Fitting a nanobody to a DUF1801 domain

How does a binder grip a surface that mixes aromatic rings, exposed backbone and acidic side chains? Each asks for different chemistry, and the partners must all fit at once. That is the problem posed by this site on a DUF1801 domain-containing protein from Actinomycetes.

Target sequence: MAPQFATIDDYIASYPDDVQSILEEVRRTIRSAVPAPGETISYAMPTITLDGKPLVYFAAWKQHIGLYPIPRADEATERDLAPYRSTKDTVKLPFDKPIPYDLVKRLAELLVTKRAENAD

Starting nanobody: QVQLVESGGGLVQAGGSLRLSCAASGFTFSQEQMAWYRQAPGKEREWVAAIDPSTGRTRYADSVKGRFTISRDNAKNTVYLQMNSLKPEDTAVYYCNVLVMRNDGPGQPYWGQGTQVTVSA

Co-folded model of the target and the binder:
């Protein structure tokens, strides 16, 4: 089994310059929505954590960024997500279109809210 | 099959130089970013340098800037690391790396078996 990257920095460093820029901005955007965010590599993917637990994974594919898991949002957000939904919980952000960072932030905020609702 | 074979490691005194080579096969070399990583005993593998396939732009970890130079020769499918002004803290196994971007999954990293660099005081 090939060694995994130890950090998100090392993961991003392995990609071409243009993909690195996108990965860094996705990373920054998610972190901006998460209180006291942590970082790790889990399942060979960059992972942002909340309270030490994985909140969202992101990774670069040849033609897009993948975000997982993205549960069903409110109707307005789902309308904005429609071009990017791939499967139930997967969102794909194609490189050949502007990356919708405002939407990425809204998705990160959704995940934080859902974590709080389930934390009894 | 992706193969990366490092060579050029050895024992050298502080202040000395070494040139590492990595022969690559099994992928379209000219289209992929190549990188060097290193791992000292008891430490995590860390990034050292990378060279972009399109622009030829090079990037370096702060600890090696000004001392190490990465280069590539697309005709020979080979990436190099020229290491000058070596310090004992550069002692590590050095790994060649390629990340192959895929349509059917996230990018896939591949590694060579590594070459030992030992810098004595």
């Amino acid at each position: 089994m090939a060694p995994q990257f130890a950090t998100i920095d090392d993961y991003i460093a392995s990609y071409p310059d243009d993909v690195q820029s996108i990965l860094e901005e996705v990373r920054r955007t998610i972190r901006s929505a998460v209180p006291a965010p942590g970082e790790t590599i889990s399942y060979a993917m960059p992972t942002i954590t909340l309270d030490g637990k994985p909140l969202v994974y992101f990774a670069a594919w040849k033609q897009h960024i993948g975000l997982y898991p993205i549960p069903r949002a409110d109707e307005a957000t789902e309308r904005d997500l429609a071009p990017y939904r791939s499967t139930k919980d997967t969102v794909k952000l194609p490189f050949d279109k502007p990356i919708p960072y405002d939407l990425v932030k809204r998705l990160a905020e959704l995940l934080v809210t859902k974590r709080a609702e389930n934390a009894d | 099959q992706v193969q990366l074979v490092e060579s050029g490691g050895g024992l050298v005194q502080a202040g000395g130089s070494l040139r590492l080579s990595c022969a690559a096969s099994g992928f379209t070399f000219s289209q992929e970013q190549m990188a060097w990583y290193r791992q000292a005993p008891g430490k995590e593998r860390e990034w050292v340098a990378a060279i972009d396939p399109s622009t030829g732009r090079t990037r370096y970890a702060d600890s090696v800037k000004g001392r190490f130079t990465i280069s590539r020769d697309n005709a020979k499918n080979t990436v190099y690391l020229q290491m000058n002004s070596l310090k004992p803290e550069d002692t590590a196994v050095y790994y060649c790396n390629v990340l192959v971007m895929r349509n059917d999954g996230p990018g896939q990293p591949y590694w060579g078996q590594g070459t030992q660099v030992t810098v004595s005081a």

Numbering runs sequentially along each chain, without an antibody scheme. Every replacement is in the nanobody, and each mutant is compared with the parent sequence, the best design so far. All structures and binding effects are computed rather than measured, so they may be mistaken.

1. The first mutant changes Gly107 to Gln in CDR3, where the glycine makes a backbone-to-backbone hydrogen bond with target Ala60. The replacement leaves the nanobody a much weaker predicted binder, and the parent stays. No reliable pose emerges. Such a close backbone approach may leave little room for a side chain.

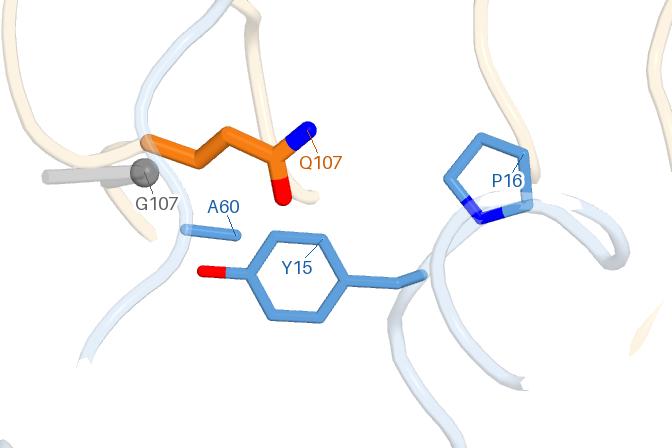
Gly107 to Gln, overlaid on the parent pose near target Tyr15, Pro16 and Ala60, with the old side chain gray, the new one orange and target residues blue. The close-ups each come from a single predicted structure, whose polar contacts are dashed; the discussion ignores those that don't recur across predictions.

2. This mutant combines Gly105 to Asp with Gly107 to Phe. Gly105 grazes target Trp61, while Gly107 bonds to target Ala60. Following these replacements, the nanobody is predicted to bind far more weakly, and both are dropped. Its placement is uncertain. Neither change can be blamed alone, although losing Gly107 again fits a need for glycine there.

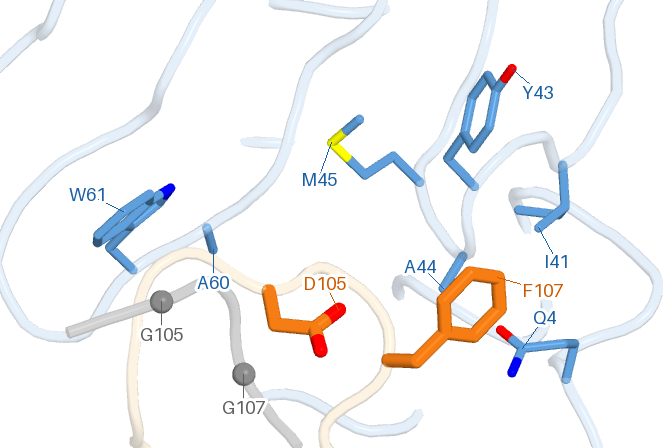
Gly105 to Asp and Gly107 to Phe, overlaid on the parent pose near target Ala60 and Trp61.

3. Let's talk about Ala50 to Met with Pro109 to Arg. Ala50, in CDR2, brushes target Ala13, and Pro109, in CDR3, rests against target Phe5. The pair badly hurts predicted binding and is discarded. There is no dependable pose to inspect, but either extra bulk at 50 or a flexible, charged residue beside the phenyl ring could be responsible.

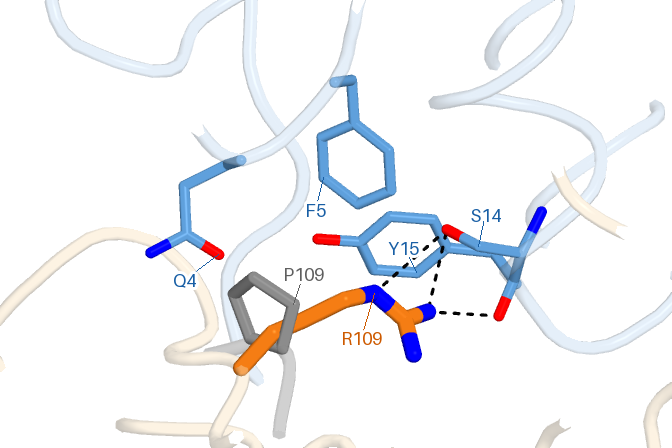
Pro109 to Arg, with target Gln4, Phe5, Ser14 and Tyr15.

4. Leu99 to Thr alters a CDR3 residue nestled against target Phe5, Ser14 and Tyr15. In the model, it appears to boost binding greatly, and this mutant becomes the parent. Thr99 gives up Phe5 but stays against Ser14 and Tyr15, and hydrogen-bonds to Ser14. Nanobody Tyr37 and Trp47 gain hydrogen bonds, and Pro53 meets target Pro16. A smaller side chain with a hydroxyl probably lets the surfaces settle together.

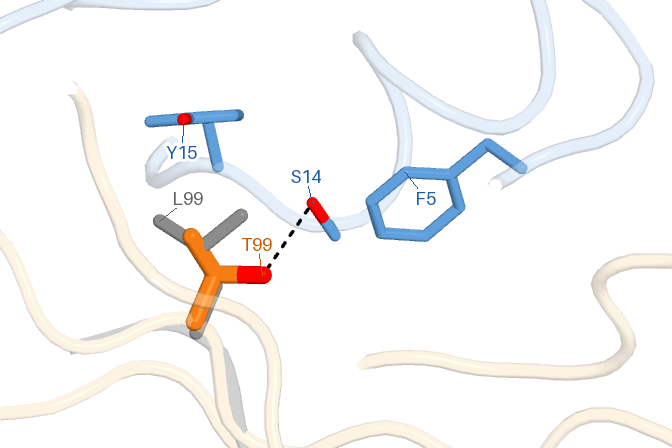
Leu99 to Thr, with target Phe5, Ser14 and Tyr15.

5. Thr99 to Tyr replaces the residue that bonds to target Ser14 and lies against Tyr15. It leaves a far weaker predicted binder, so threonine stays. The mutant finds no convincing pose. Tyrosine also has a hydroxyl, but carries it on a large ring that probably cannot fit here.

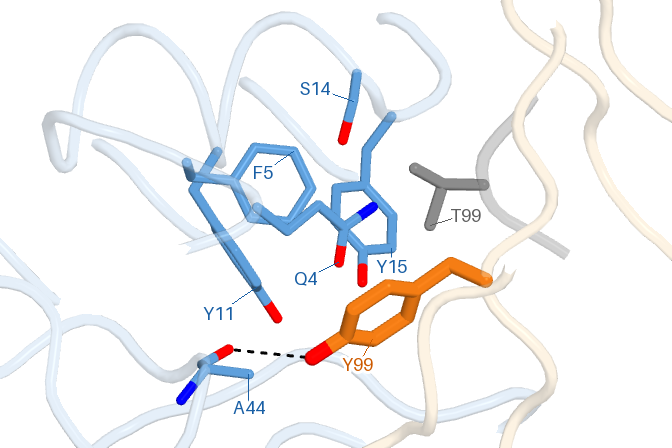
Thr99 to Tyr, with target Phe5, Tyr11, Ser14 and Tyr15.

6. Met101 to Phe changes a CDR3 side chain lying among target Tyr15, Pro16, Val19 and Lys62. Following this replacement, predicted binding is much weaker, and the parent is kept. Phe101 retains Tyr15 and Lys62 and reaches Trp61, but loses Pro16 and Val19. Nanobody Tyr37, Pro53 and Thr99 also lose contacts. Flexible methionine seems to follow this surface better than a rigid ring.

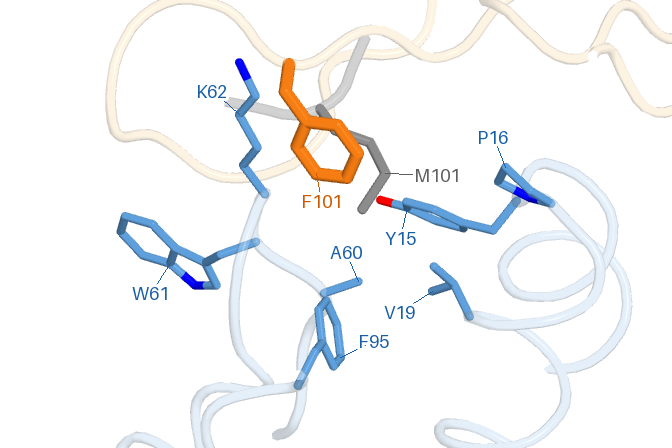
Met101 to Phe, with target Tyr15, Pro16, Val19, Trp61 and Lys62.

7. Consider Thr55 to Val, at a CDR2 position that only skims target Asp17. It sharply reduces predicted binding and is not kept. No trustworthy pose results, and so slight a contact does not explain the loss. The threonine hydroxyl may help shape the loop.

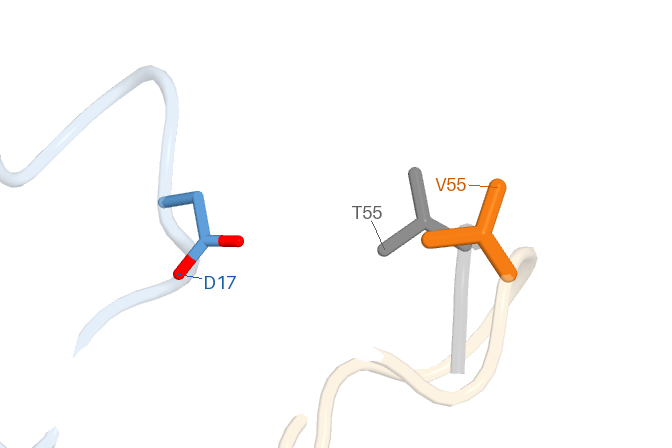
Thr55 to Val, overlaid on the parent pose beside target Asp17.

8. Arg57 to Ile replaces a CDR2 residue that leans on target Asp17 in this parent. By the calculation, it appears to compromise binding severely, so arginine remains. The mutant cannot be placed with confidence. A branched hydrocarbon may be a poor neighbor for the carboxylate, or may distort the loop.

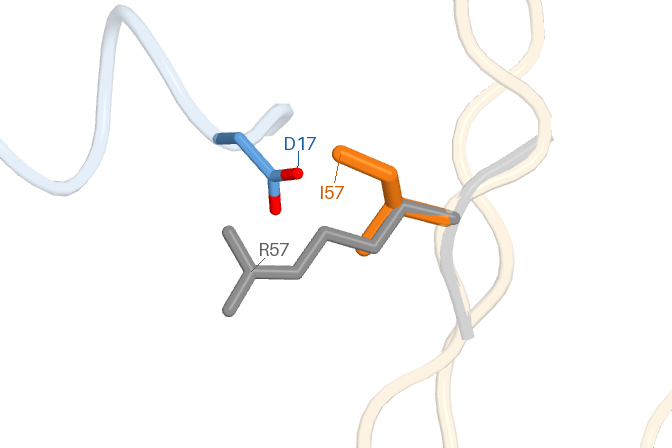
Arg57 to Ile, overlaid on the parent pose beside target Asp17.

9. Gln33 to Lys changes a CDR1 residue that hydrogen-bonds to the backbone of target Ala13, Ser14 and Tyr15 and touches Pro16. It leaves a weaker predicted binder and is set aside. Lys33 keeps the bonds to Ala13 and Tyr15 but loses the one to Ser14, while nanobody Tyr37 and Pro53 also lose contacts. A long, charged side chain may suit this stretch of backbone less well than an amide.

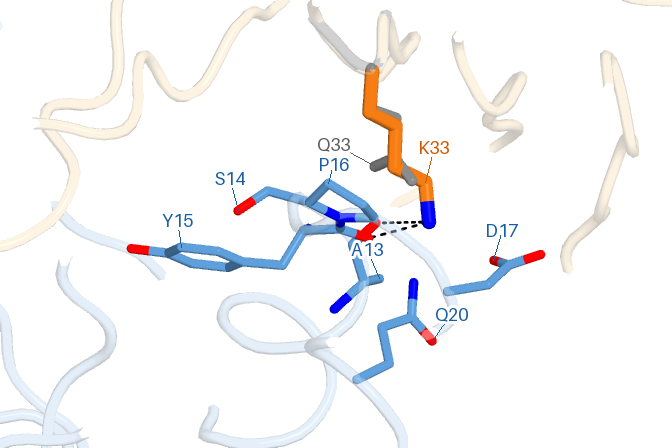
Gln33 to Lys, with target Ala13, Ser14, Tyr15 and Pro16.

10. Asp104 to Ser and Gly105 to Gln change neighboring CDR3 residues, both in glancing contact with target Trp61. Following these replacements, the nanobody is expected to bind far more weakly, and the parent stands. The pose becomes uncertain. The old contacts explain little, though an altered loop shape is plausible, and the two effects cannot be separated.

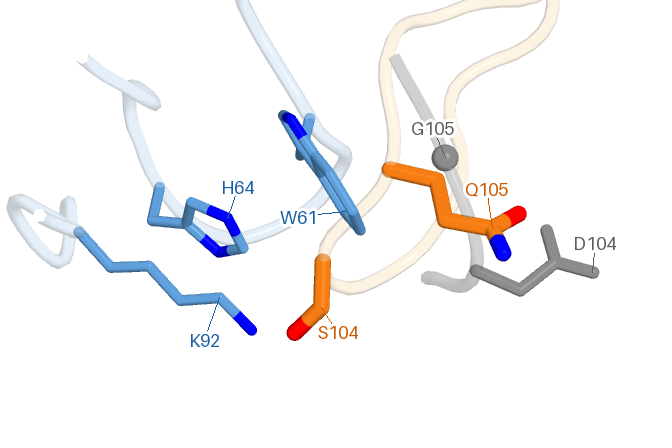
Asp104 to Ser and Gly105 to Gln, overlaid on the parent pose near target Trp61, His64 and Lys92.

11. Let's look at Asp104 to Val, a lone replacement at the fringe of target Trp61. It hurts predicted binding, so aspartate stays. Val104 still only brushes the ring, and nanobody Tyr37 loses its bond to the target Ser14 backbone. Added hydrophobicity gains no packing, and aspartate may be better suited to this turn.

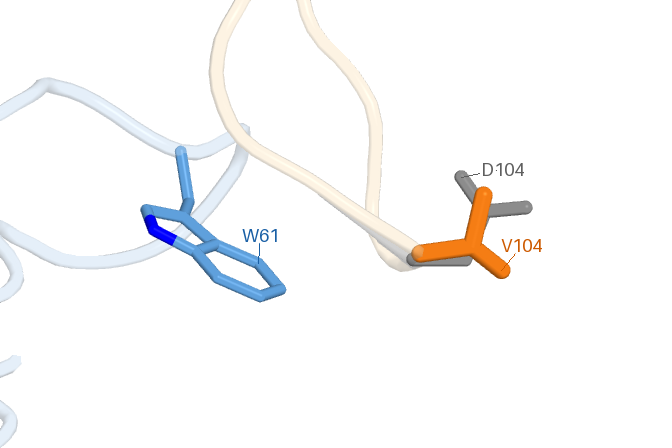
Asp104 to Val, beside target Trp61.

12. This mutant pairs Ser54 to Lys in CDR2 with Asn103 to Thr in CDR3. Ser54 has no lasting target contact, while Asn103 rests on target Lys62. In the model, the pair appears to boost binding, and both enter the parent sequence. Lys54 forms a salt bridge with target Asp18, and Thr103 keeps the Lys62 contact, although nanobody Tyr37 loses its bond to target Ser14. The new charge pair is an attractive explanation, but neither replacement is tested alone.

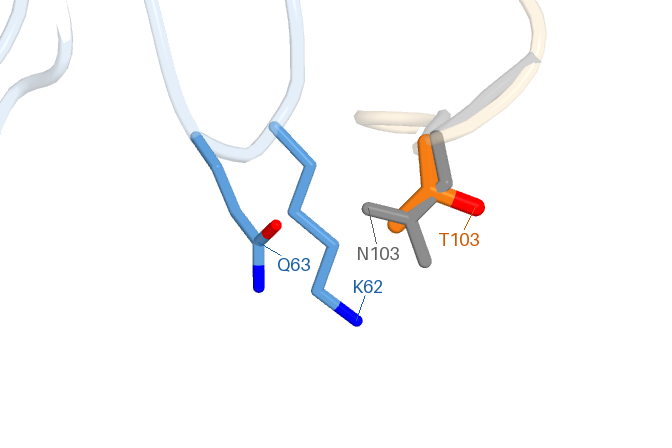
Asn103 to Thr, with target Lys62 and Gln63.

13. Arg57 to Tyr replaces a residue that now forms a salt bridge with target Asp17. It leaves the nanobody about as good a predicted binder, and the parent is retained. Tyr57 makes only passing contact with Asp17, so the bridge seems dispensable. Isoleucine's earlier result may therefore reflect its shape or lack of polarity more than the missing charge.

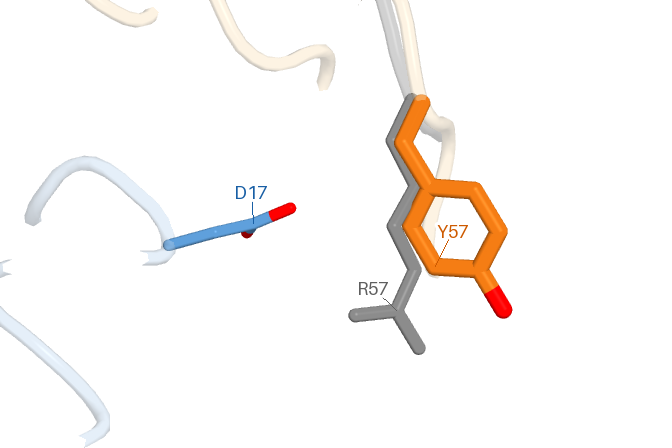
Arg57 to Tyr, beside target Asp17.

14. Gln33 to Asn shortens the amide that bonds to the backbone of target Ala13, Ser14 and Tyr15. Following this replacement, the nanobody is predicted to bind more strongly, and the mutant becomes the parent. Asn33 keeps the bonds to Ala13 and Ser14, loses the one to Tyr15, and sits against Ser14, Tyr15 and Pro16. Framework Trp111 gains contact with target Ala2. A compact fit apparently matters more than keeping every hydrogen bond.

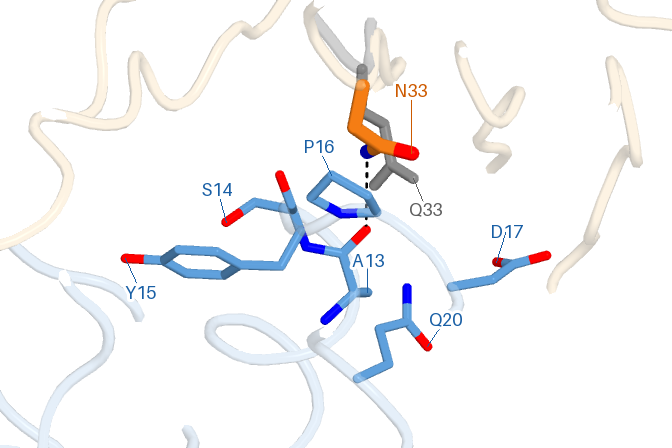
Gln33 to Asn, with target Ala13, Ser14, Tyr15 and Pro16.

15. Let's talk about Asp52 to Asn. This CDR2 aspartate hydrogen-bonds to the backbone of target Asp17, despite lying near that residue's negative charge. The replacement hurts predicted binding and is dropped. Asn52 loses the bond and only grazes Pro16 and Asp17. Nanobody Trp47 gains a hydrogen bond, but Asn33, Pro53 and Met101 each lose contacts. The carboxylate's value as a hydrogen-bond acceptor probably outweighs the repulsion.

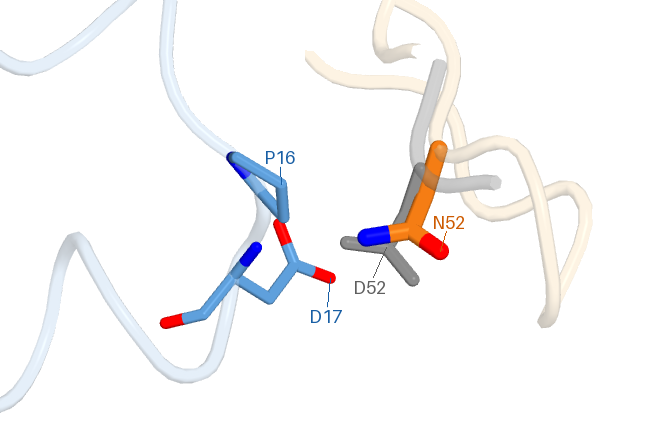
Asp52 to Asn, with target Pro16 and Asp17.

16. Thr99 to Leu comes with Arg102 to Thr, both in CDR3. Thr99 bonds to target Ser14, and Arg102 pairs its backbone with that of target Lys62. By the calculation, the combination appears to compromise binding greatly, and the parent is kept. Thr102 preserves the backbone bond. Leu99 regains Phe5 but loses the Ser14 hydrogen bond, and nanobody Met101 slips off target Pro16. The earlier comparison at 99 points to leucine, though Thr102 may contribute.

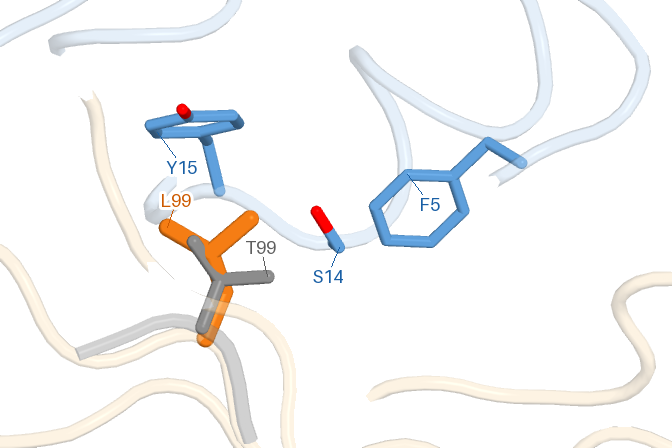
Thr99 to Leu, with target Phe5, Ser14 and Tyr15.

The best design is mutant 14, carrying Gln33 to Asn, Ser54 to Lys, Leu99 to Thr and Asn103 to Thr. Its interface is modelled with confidence, and its predicted binding is far better than that of the starting nanobody.

Final sequence: QVQLVESGGGLVQAGGSLRLSCAASGFTFSQENMAWYRQAPGKEREWVAAIDPKTGRTRYADSVKGRFTISRDNAKNTVYLQMNSLKPEDTAVYYCNVTVMRTDGPGQPYWGQGTQVTVSA

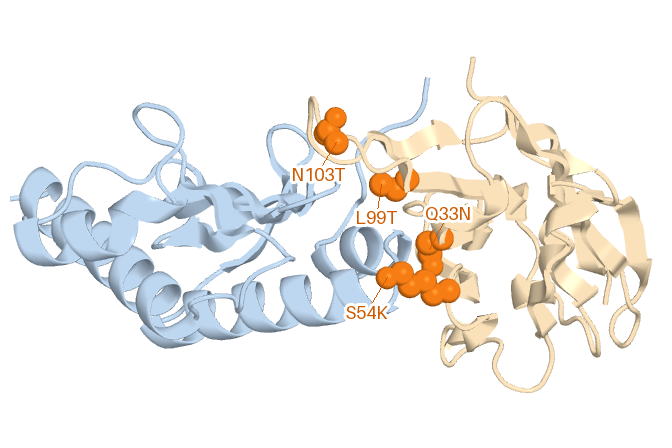
The whole final complex, with the target pale blue, the nanobody pale orange and side chains that differ from the start as orange spheres.

The predictions favor compact polar side chains against target Ala13 to Pro16: threonine at nanobody position 99 and asparagine at 33. Beside them, they favor flexible Met101 across target Tyr15, Pro16, Val19 and Lys62. CDR3 also pairs its backbone with the target through positions 102 and 107, the latter best left as glycine, while Pro109 and framework Tyr37 and Trp111 cover target Phe5.

At the acidic edge, the models favor Asp52 as an acceptor for the target Asp17 backbone. Nanobody Arg57 and Arg59 bridge to that aspartate's side chain, although tyrosine serves about as well at 57. Lys54 reaches target Asp18, with its benefit seen only alongside Thr103.

The predictions argue against large rings at 99 and 101, lysine at 33, and branched hydrocarbons at 55, 57 and 104. They also urge caution with the CDR3 glycines, and with any loop residue that looks free to change merely because it makes little contact with the target.